The target was a conserved protein from Methanosarcina.

Target sequence: MQYLPIPVLASVGISEEKESDKYRVIFRDRSTWSTTRRAGMEFAASKIILDEENDHIMGAHILGPNAEEVINIFAMAMRLGLRTSDIRKVVFTYPTICSDIRYML

Starting binder sequence: NLLKILLRYLADIFFLFGVSEKIFRKKAKKVKNFKEVEDLGEELFEYVKKNSKGKLSKSAEKFLKKAIKKLKKEIKKSQ

A model of the two together, with the target as the first chain:
Amino acid sequence: MQYLPIPVLASVGISEEKESDKYRVIFRDRSTWSTTRRAGMEFAASKIILDEENDHIMGAHILGPNAEEVINIFAMAMRLGLRTSDIRKVVFTYPTICSDIRYML
Amino acid sequence: NLLKILLRYLADIFFLFGVSEKIFRKKAKKVKNFKEVEDLGEELFEYVKKNSKGKLSKSAEKFLKKAIKKLKKEIKKSQ
């Protein structure tokens, strides 16, 4: 029997345990997304932590295919002080996991 | 081996929900068989629900339920 594929977790920034009124947490179950299924993974998710006032990314947690690569996009966005509106303007190569980033926000 | 794979599967999923490596190792220390892996999955789910203090979204709860159901299915298929 083929063993169960294990989803990879990658993270940057603050964790979900630091929730407050100053932060908004966006959880997405990505398991049914076409990119997840094309990668042969049954489970994928994202948890994005945003500053409630300015929409800067304070933390990102990516579970699933290419998590270690996708997290670098979030790390760069955080370092450069990008807002979600800035990220939504980027035309990522389609179809890739990165082209899903706009739907994780 | 399958037992270790299932434990890694639980770890990666539950680390997303605030379960630390220390907590996971403590709870997983005595797991020696597939039934105990199933029990660990349920225990971790209850731990996350308790420590979220009602802030676990419905989508997140459903995701965890699906992950545990898949675990049980894979164990049954292996027996």

All structures and binding changes described here came from computation, and none was measured.

## Candidate 1: positions 17 and 74

The substitutions F to Y at position 17, in helix 1, and E to I at position 74, in helix 4, were together predicted to be severely damaging. Both new side chains kept their old target partners, F27 and L4 respectively. Elsewhere, however, binder R8 left target I6, binder Y9 left target L4, and binder A67 left target F43. The helices may have shifted, but neither substitution could be blamed alone, and the starting design was kept.

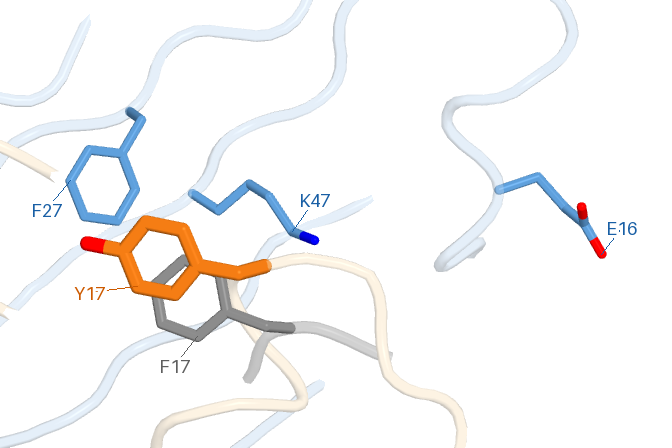
F to Y at position 17 near target E16, F27 and K47, with the old side chain gray, the new one orange and target residues blue. Dashes in these pictures mark polar contacts in a single prediction; only those that persist from model to model count as bonds in the text.

## Candidate 2: position 77

Changing K to E at position 77, near the end of helix 4, was predicted to be tolerated, with no real gain. The lysine had rested against target M1, whereas the glutamate found no lasting partner, and binder K55 picked up target E19. The M1 contact seemed dispensable, and the substitution was not adopted.

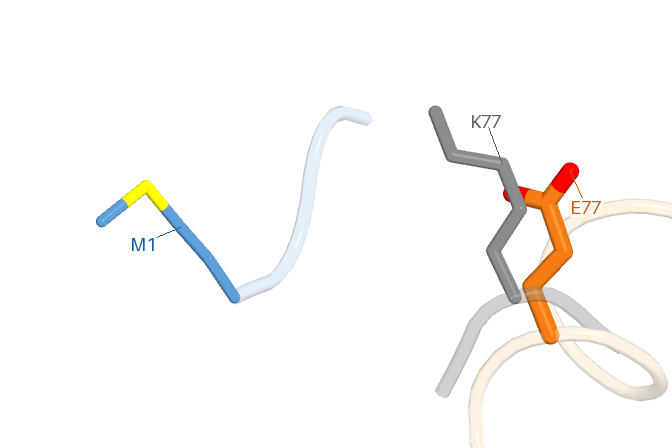
K to E at position 77, beside target M1.

## Candidate 3: position 12

With D to R at position 12, in helix 1, the candidate was expected to be a stronger binder. The aspartate had only grazed target I6, P7, L9 and L63, a nonpolar patch probably ill suited to a short, charged side chain. Arginine was long enough to lie against I6 and hydrogen-bond to the backbone of P7. Although binder L16 lost target L9 and binder K77 lost target M1, this became the best design so far.

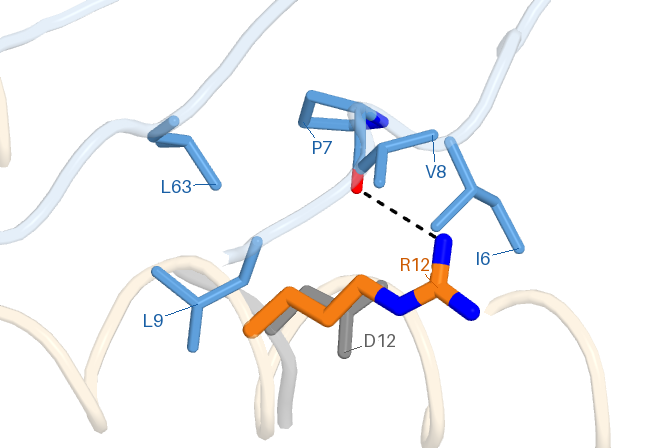
D to R at position 12, with target I6, P7, V8, L9 and L63.

## Candidate 4: position 63

Substituting F to L at position 63, in helix 4, was predicted to be damaging. The phenylalanine had nestled among target F27, D29, F43, A44, A45 and L63, and leucine retained only D29. Binder K66 also traded its salt bridge with target D29 for contact with target F43. Leucine was hydrophobic but apparently too small to fill the site, so phenylalanine stayed.

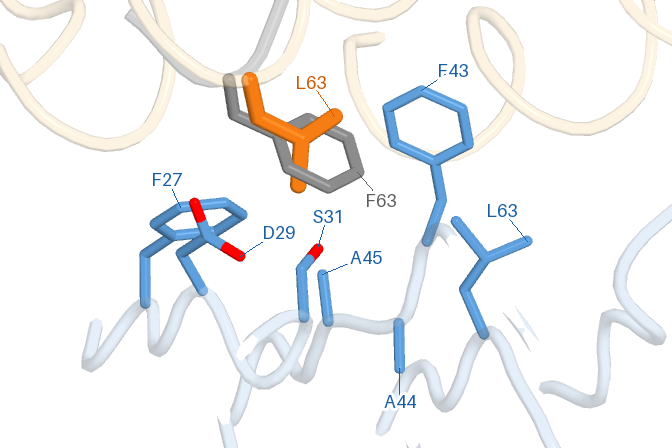
F to L at position 63, among target F27, D29, F43, A44, A45 and L63.

## Candidate 5: position 66

The substitution K to N at position 66, in helix 4, was predicted to be neutral. The lysine's salt bridge with target D29 disappeared, and asparagine merely brushed target F43. Salt bridges exposed to water often contribute little, which may have been the case here. The substitution was not carried forward.

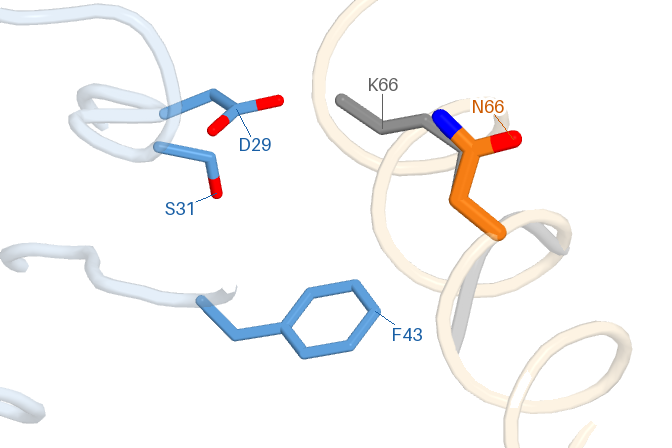
K to N at position 66, near target D29, S31 and F43.

## Candidate 6: position 55

In a binder loop, K to R at position 55 left predicted binding essentially unchanged. Lysine had only skimmed target E19, and arginine held no persistent contact despite keeping the positive charge. Binder L16 regained target L9, but lysine was retained.

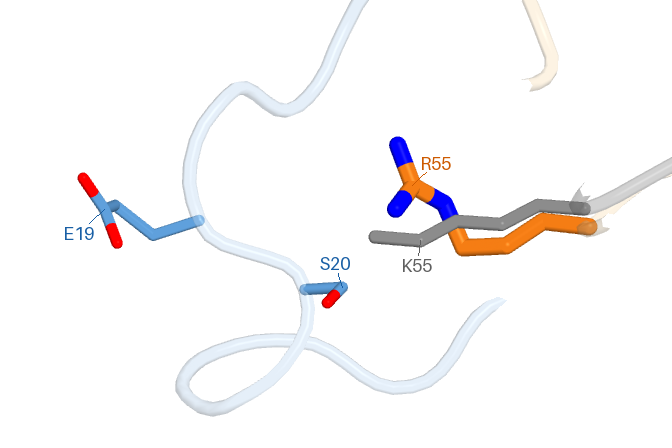
K to R at position 55, near target E19 and S20.

## Candidate 7: position 9

Changing Y to F at position 9, in helix 1, was predicted to be advantageous. The ring still sat against target L4 and F43, and binder I13 now reached F43 too. Only a hydroxyl had been removed, which suggested that this greasy surface preferred a wholly nonpolar ring. Carrying F9 and R12, the candidate became the best design so far.

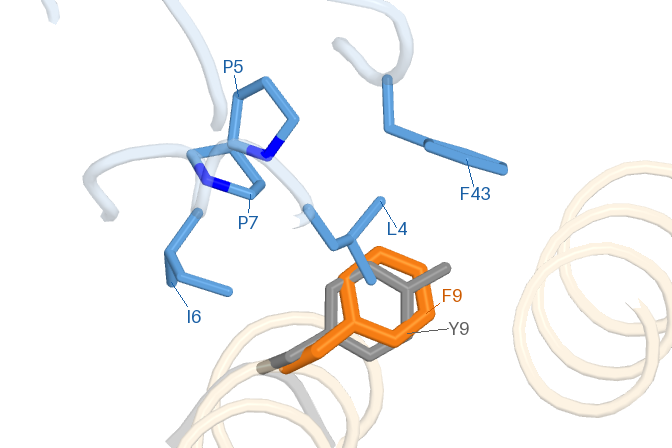
Y to F at position 9, with target L4, P5, I6, P7 and F43.

## Candidate 8: position 77

On this new background, K to E at position 77 was predicted to be tolerated, without benefit. Lysine and glutamate alike made only glancing contact with target Q2, probably too little for the charge to matter. Lysine stayed.

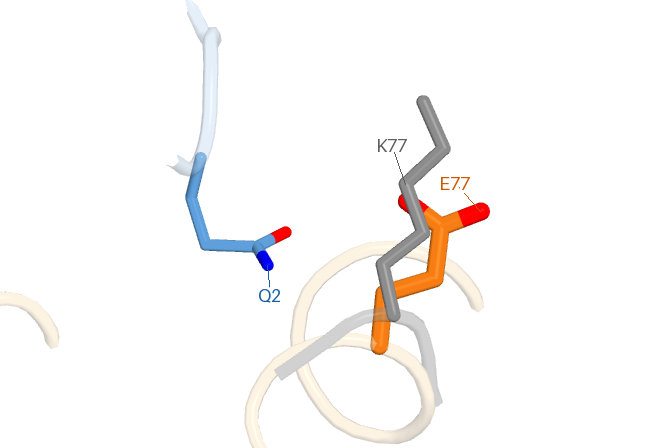
K to E at position 77, beside target Q2.

## Candidate 9: position 55

The candidate with K to R at position 55 was expected to be neither a stronger nor a weaker binder. In the best design so far, the lysine touched target S20 and hydrogen-bonded to it, while arginine leaned on target E19 instead. One peripheral contact seemed as good as the other, and the substitution was dropped.

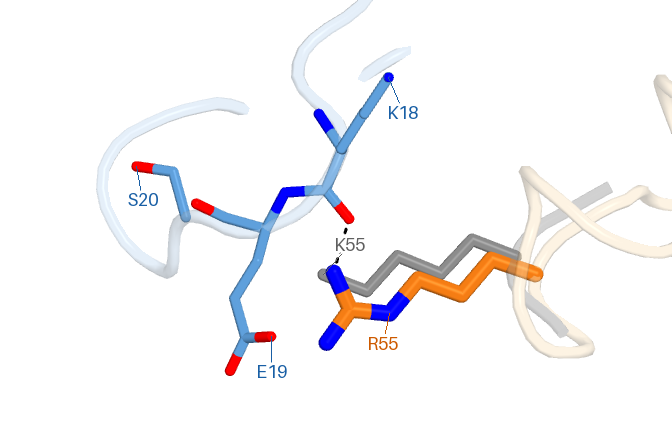
K to R at position 55, near target K18, E19 and S20.

## Candidate 10: positions 12 and 55

Combining R to M at position 12 with K to I at position 55 was predicted to be neutral overall. Methionine kept target I6 but could not make the hydrogen bond to the P7 backbone, and isoleucine gave up target S20. Meanwhile, binder F9 gained target P7 and binder L16 gained target L9. Added nonpolar contact may have offset the lost hydrogen bonds. Neither substitution was kept.

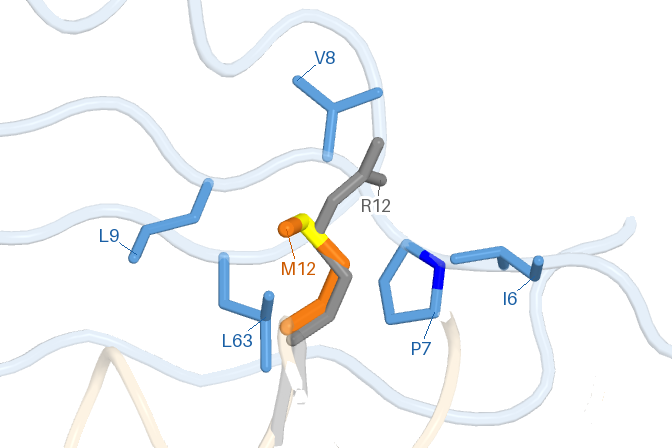
R to M at position 12, with target I6, P7, V8, L9 and L63.

## Candidate 11: position 57

Little changed in predicted binding with S to R at position 57, in the loop before helix 4. Serine had lightly touched target F27, whereas arginine hydrogen-bonded to the backbone of target V25. The bond may only have repaid the cost of immobilizing a flexible side chain, and serine remained.

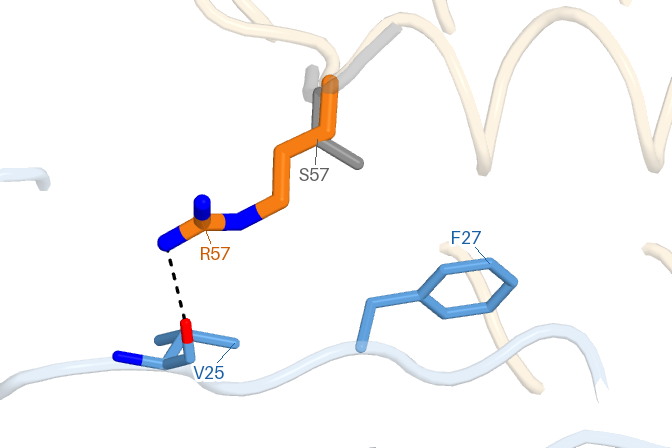
S to R at position 57, near target V25 and F27.

## Candidate 12: position 12

With R to W at position 12, the candidate was expected to be a weaker binder. Tryptophan kept target I6 and added target L9, which binder L16 also reached, but the hydrogen bond to the target's P7 backbone was lost. The methionine candidate had lacked that bond without a net penalty, so the bulky, rigid ring was a likelier cause. Arginine was retained.

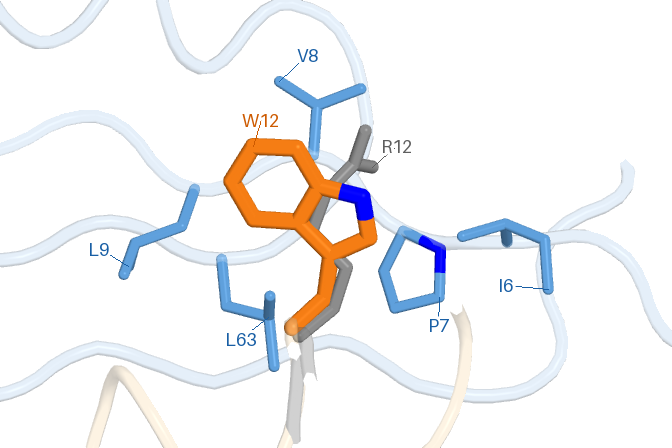
R to W at position 12, with target I6, P7, V8, L9 and L63.

## Candidate 13: positions 17 and 77

The pair F to V at position 17 and K to L at position 77 was predicted to be tolerated, though no better. Unlike the ring, valine only grazed target F27, along with E16 and K47, and leucine lost the faint contact with target Q2. Binder L16 gained target L9 and F27, perhaps compensating for the smaller neighbor, while binder F9 gained target P7 and binder I13 lost target F43. The pair was not adopted.

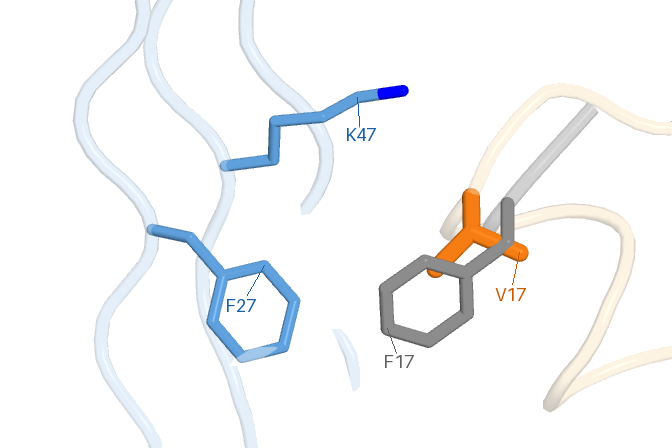
F to V at position 17, near target F27 and K47.

## Candidate 14: position 9

Substituting F to H at position 9 was predicted to be strongly damaging. Histidine kept target L4, added target I6 and hydrogen-bonded to the backbone of target P5, but it lost target F43. As with tyrosine, a more polar ring seemed to suit this site less well, and the new bond evidently did not make up for the loss. Phenylalanine stayed.

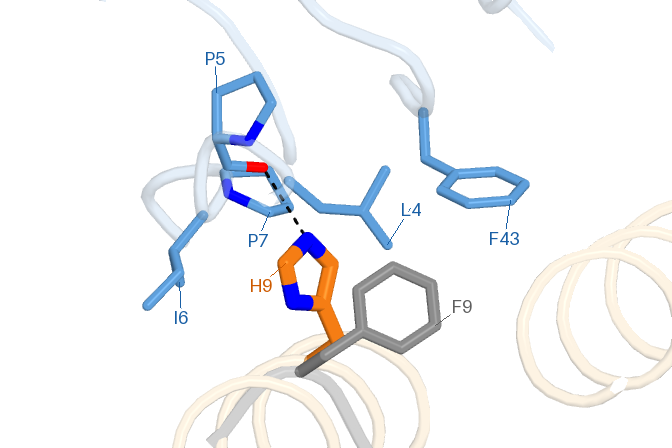
F to H at position 9, with target L4, P5, I6, P7 and F43.

## Candidate 15: position 77

A neutral effect was predicted for K to T at position 77. Threonine had no stable target partner, but lysine had scarcely reached target Q2, so there was little to lose. The best design so far was unchanged.

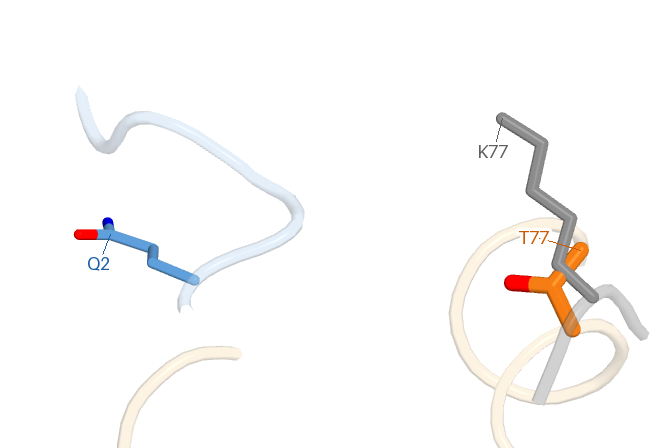
K to T at position 77, beside target Q2.

## Candidate 16: positions 12 and 70

Together, R to Q at position 12 and K to R at position 70, in helix 4, were predicted to be advantageous. Glutamine preserved the contact with target I6 and the hydrogen bond to the P7 backbone, and also settled against P7 itself. Binder R70 kept the lysine's contacts with target L4 and F43 and its salt bridge to E42, though it no longer lay against E42. Binder F9 gained target P7, and binder L16 gained target L9. A snugger fit around P7 may have helped, but neither substitution was tested alone. Both entered the best design so far.

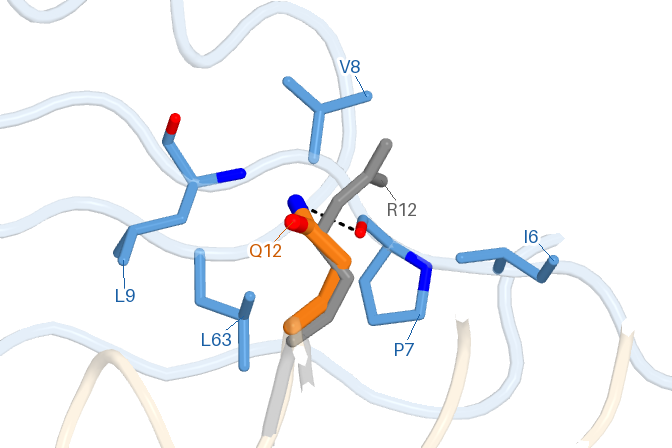
R to Q at position 12, with target I6, P7, V8, L9 and L63.

## Candidate 17: position 57

The substitution S to A at position 57 was predicted to be tolerated, with no advantage. Alanine lost the serine's marginal contact with target F27, which apparently mattered little. It was not carried forward.

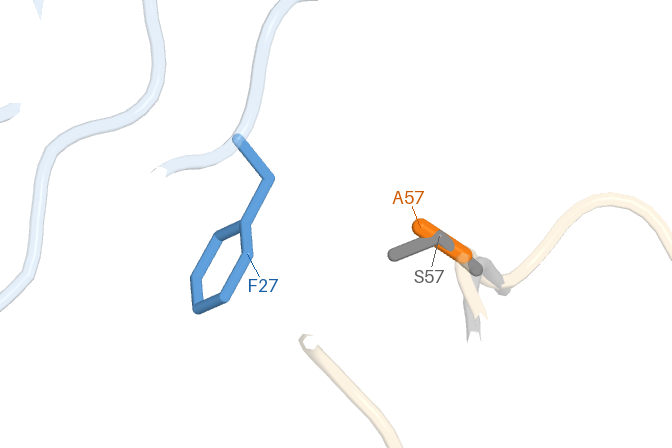
S to A at position 57, near target F27.

## What the predictions favored

Candidate 16 was the best design overall and was expected to be a much stronger binder than the start, with a confidently modelled interface. It carried Y to F at position 9, D to Q at position 12 and K to R at position 70.

Final binder sequence: NLLKILLRFLAQIFFLFGVSEKIFRKKAKKVKNFKEVEDLGEELFEYVKKNSKGKLSKSAEKFLKKAIKRLKKEIKKSQ

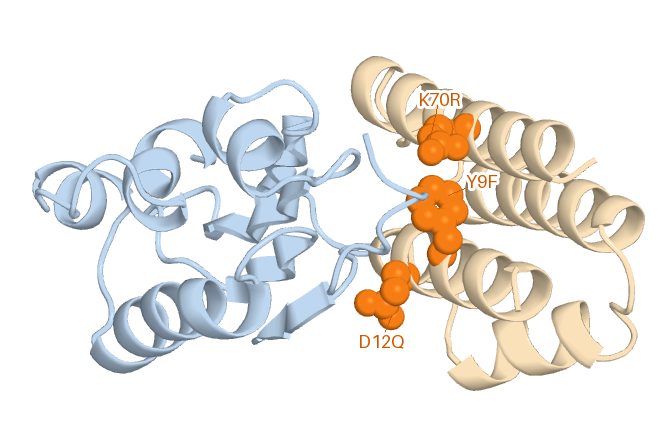
The final complex, with the target pale blue, the binder pale orange and side chains that differ from the start as orange spheres.

The predictions favored a largely nonpolar interface built from helices 1 and 4. Binder position 63 wanted a large aromatic side chain between target F27 and F43, and position 9 wanted a nonpolar ring against target L4, P7 and F43. Position 12 did best with a flexible side chain, glutamine or arginine, that could lie along target I6 and donate a hydrogen bond to the P7 backbone.

Position 70 held a long, basic side chain spanning target L4, F43 and E42. Binder L16, never varied, sat against target L9, K47, H61 and L63 and made a backbone hydrogen bond with K47. Positions 55, 57, 66 and 77 were indifferent to the substitutions tried, even when polar contacts came or went.

The predictions argued against shrinking position 63 to leucine, a polar ring at position 9, aspartate or tryptophan at position 12, and the pairing of Y17 with I74.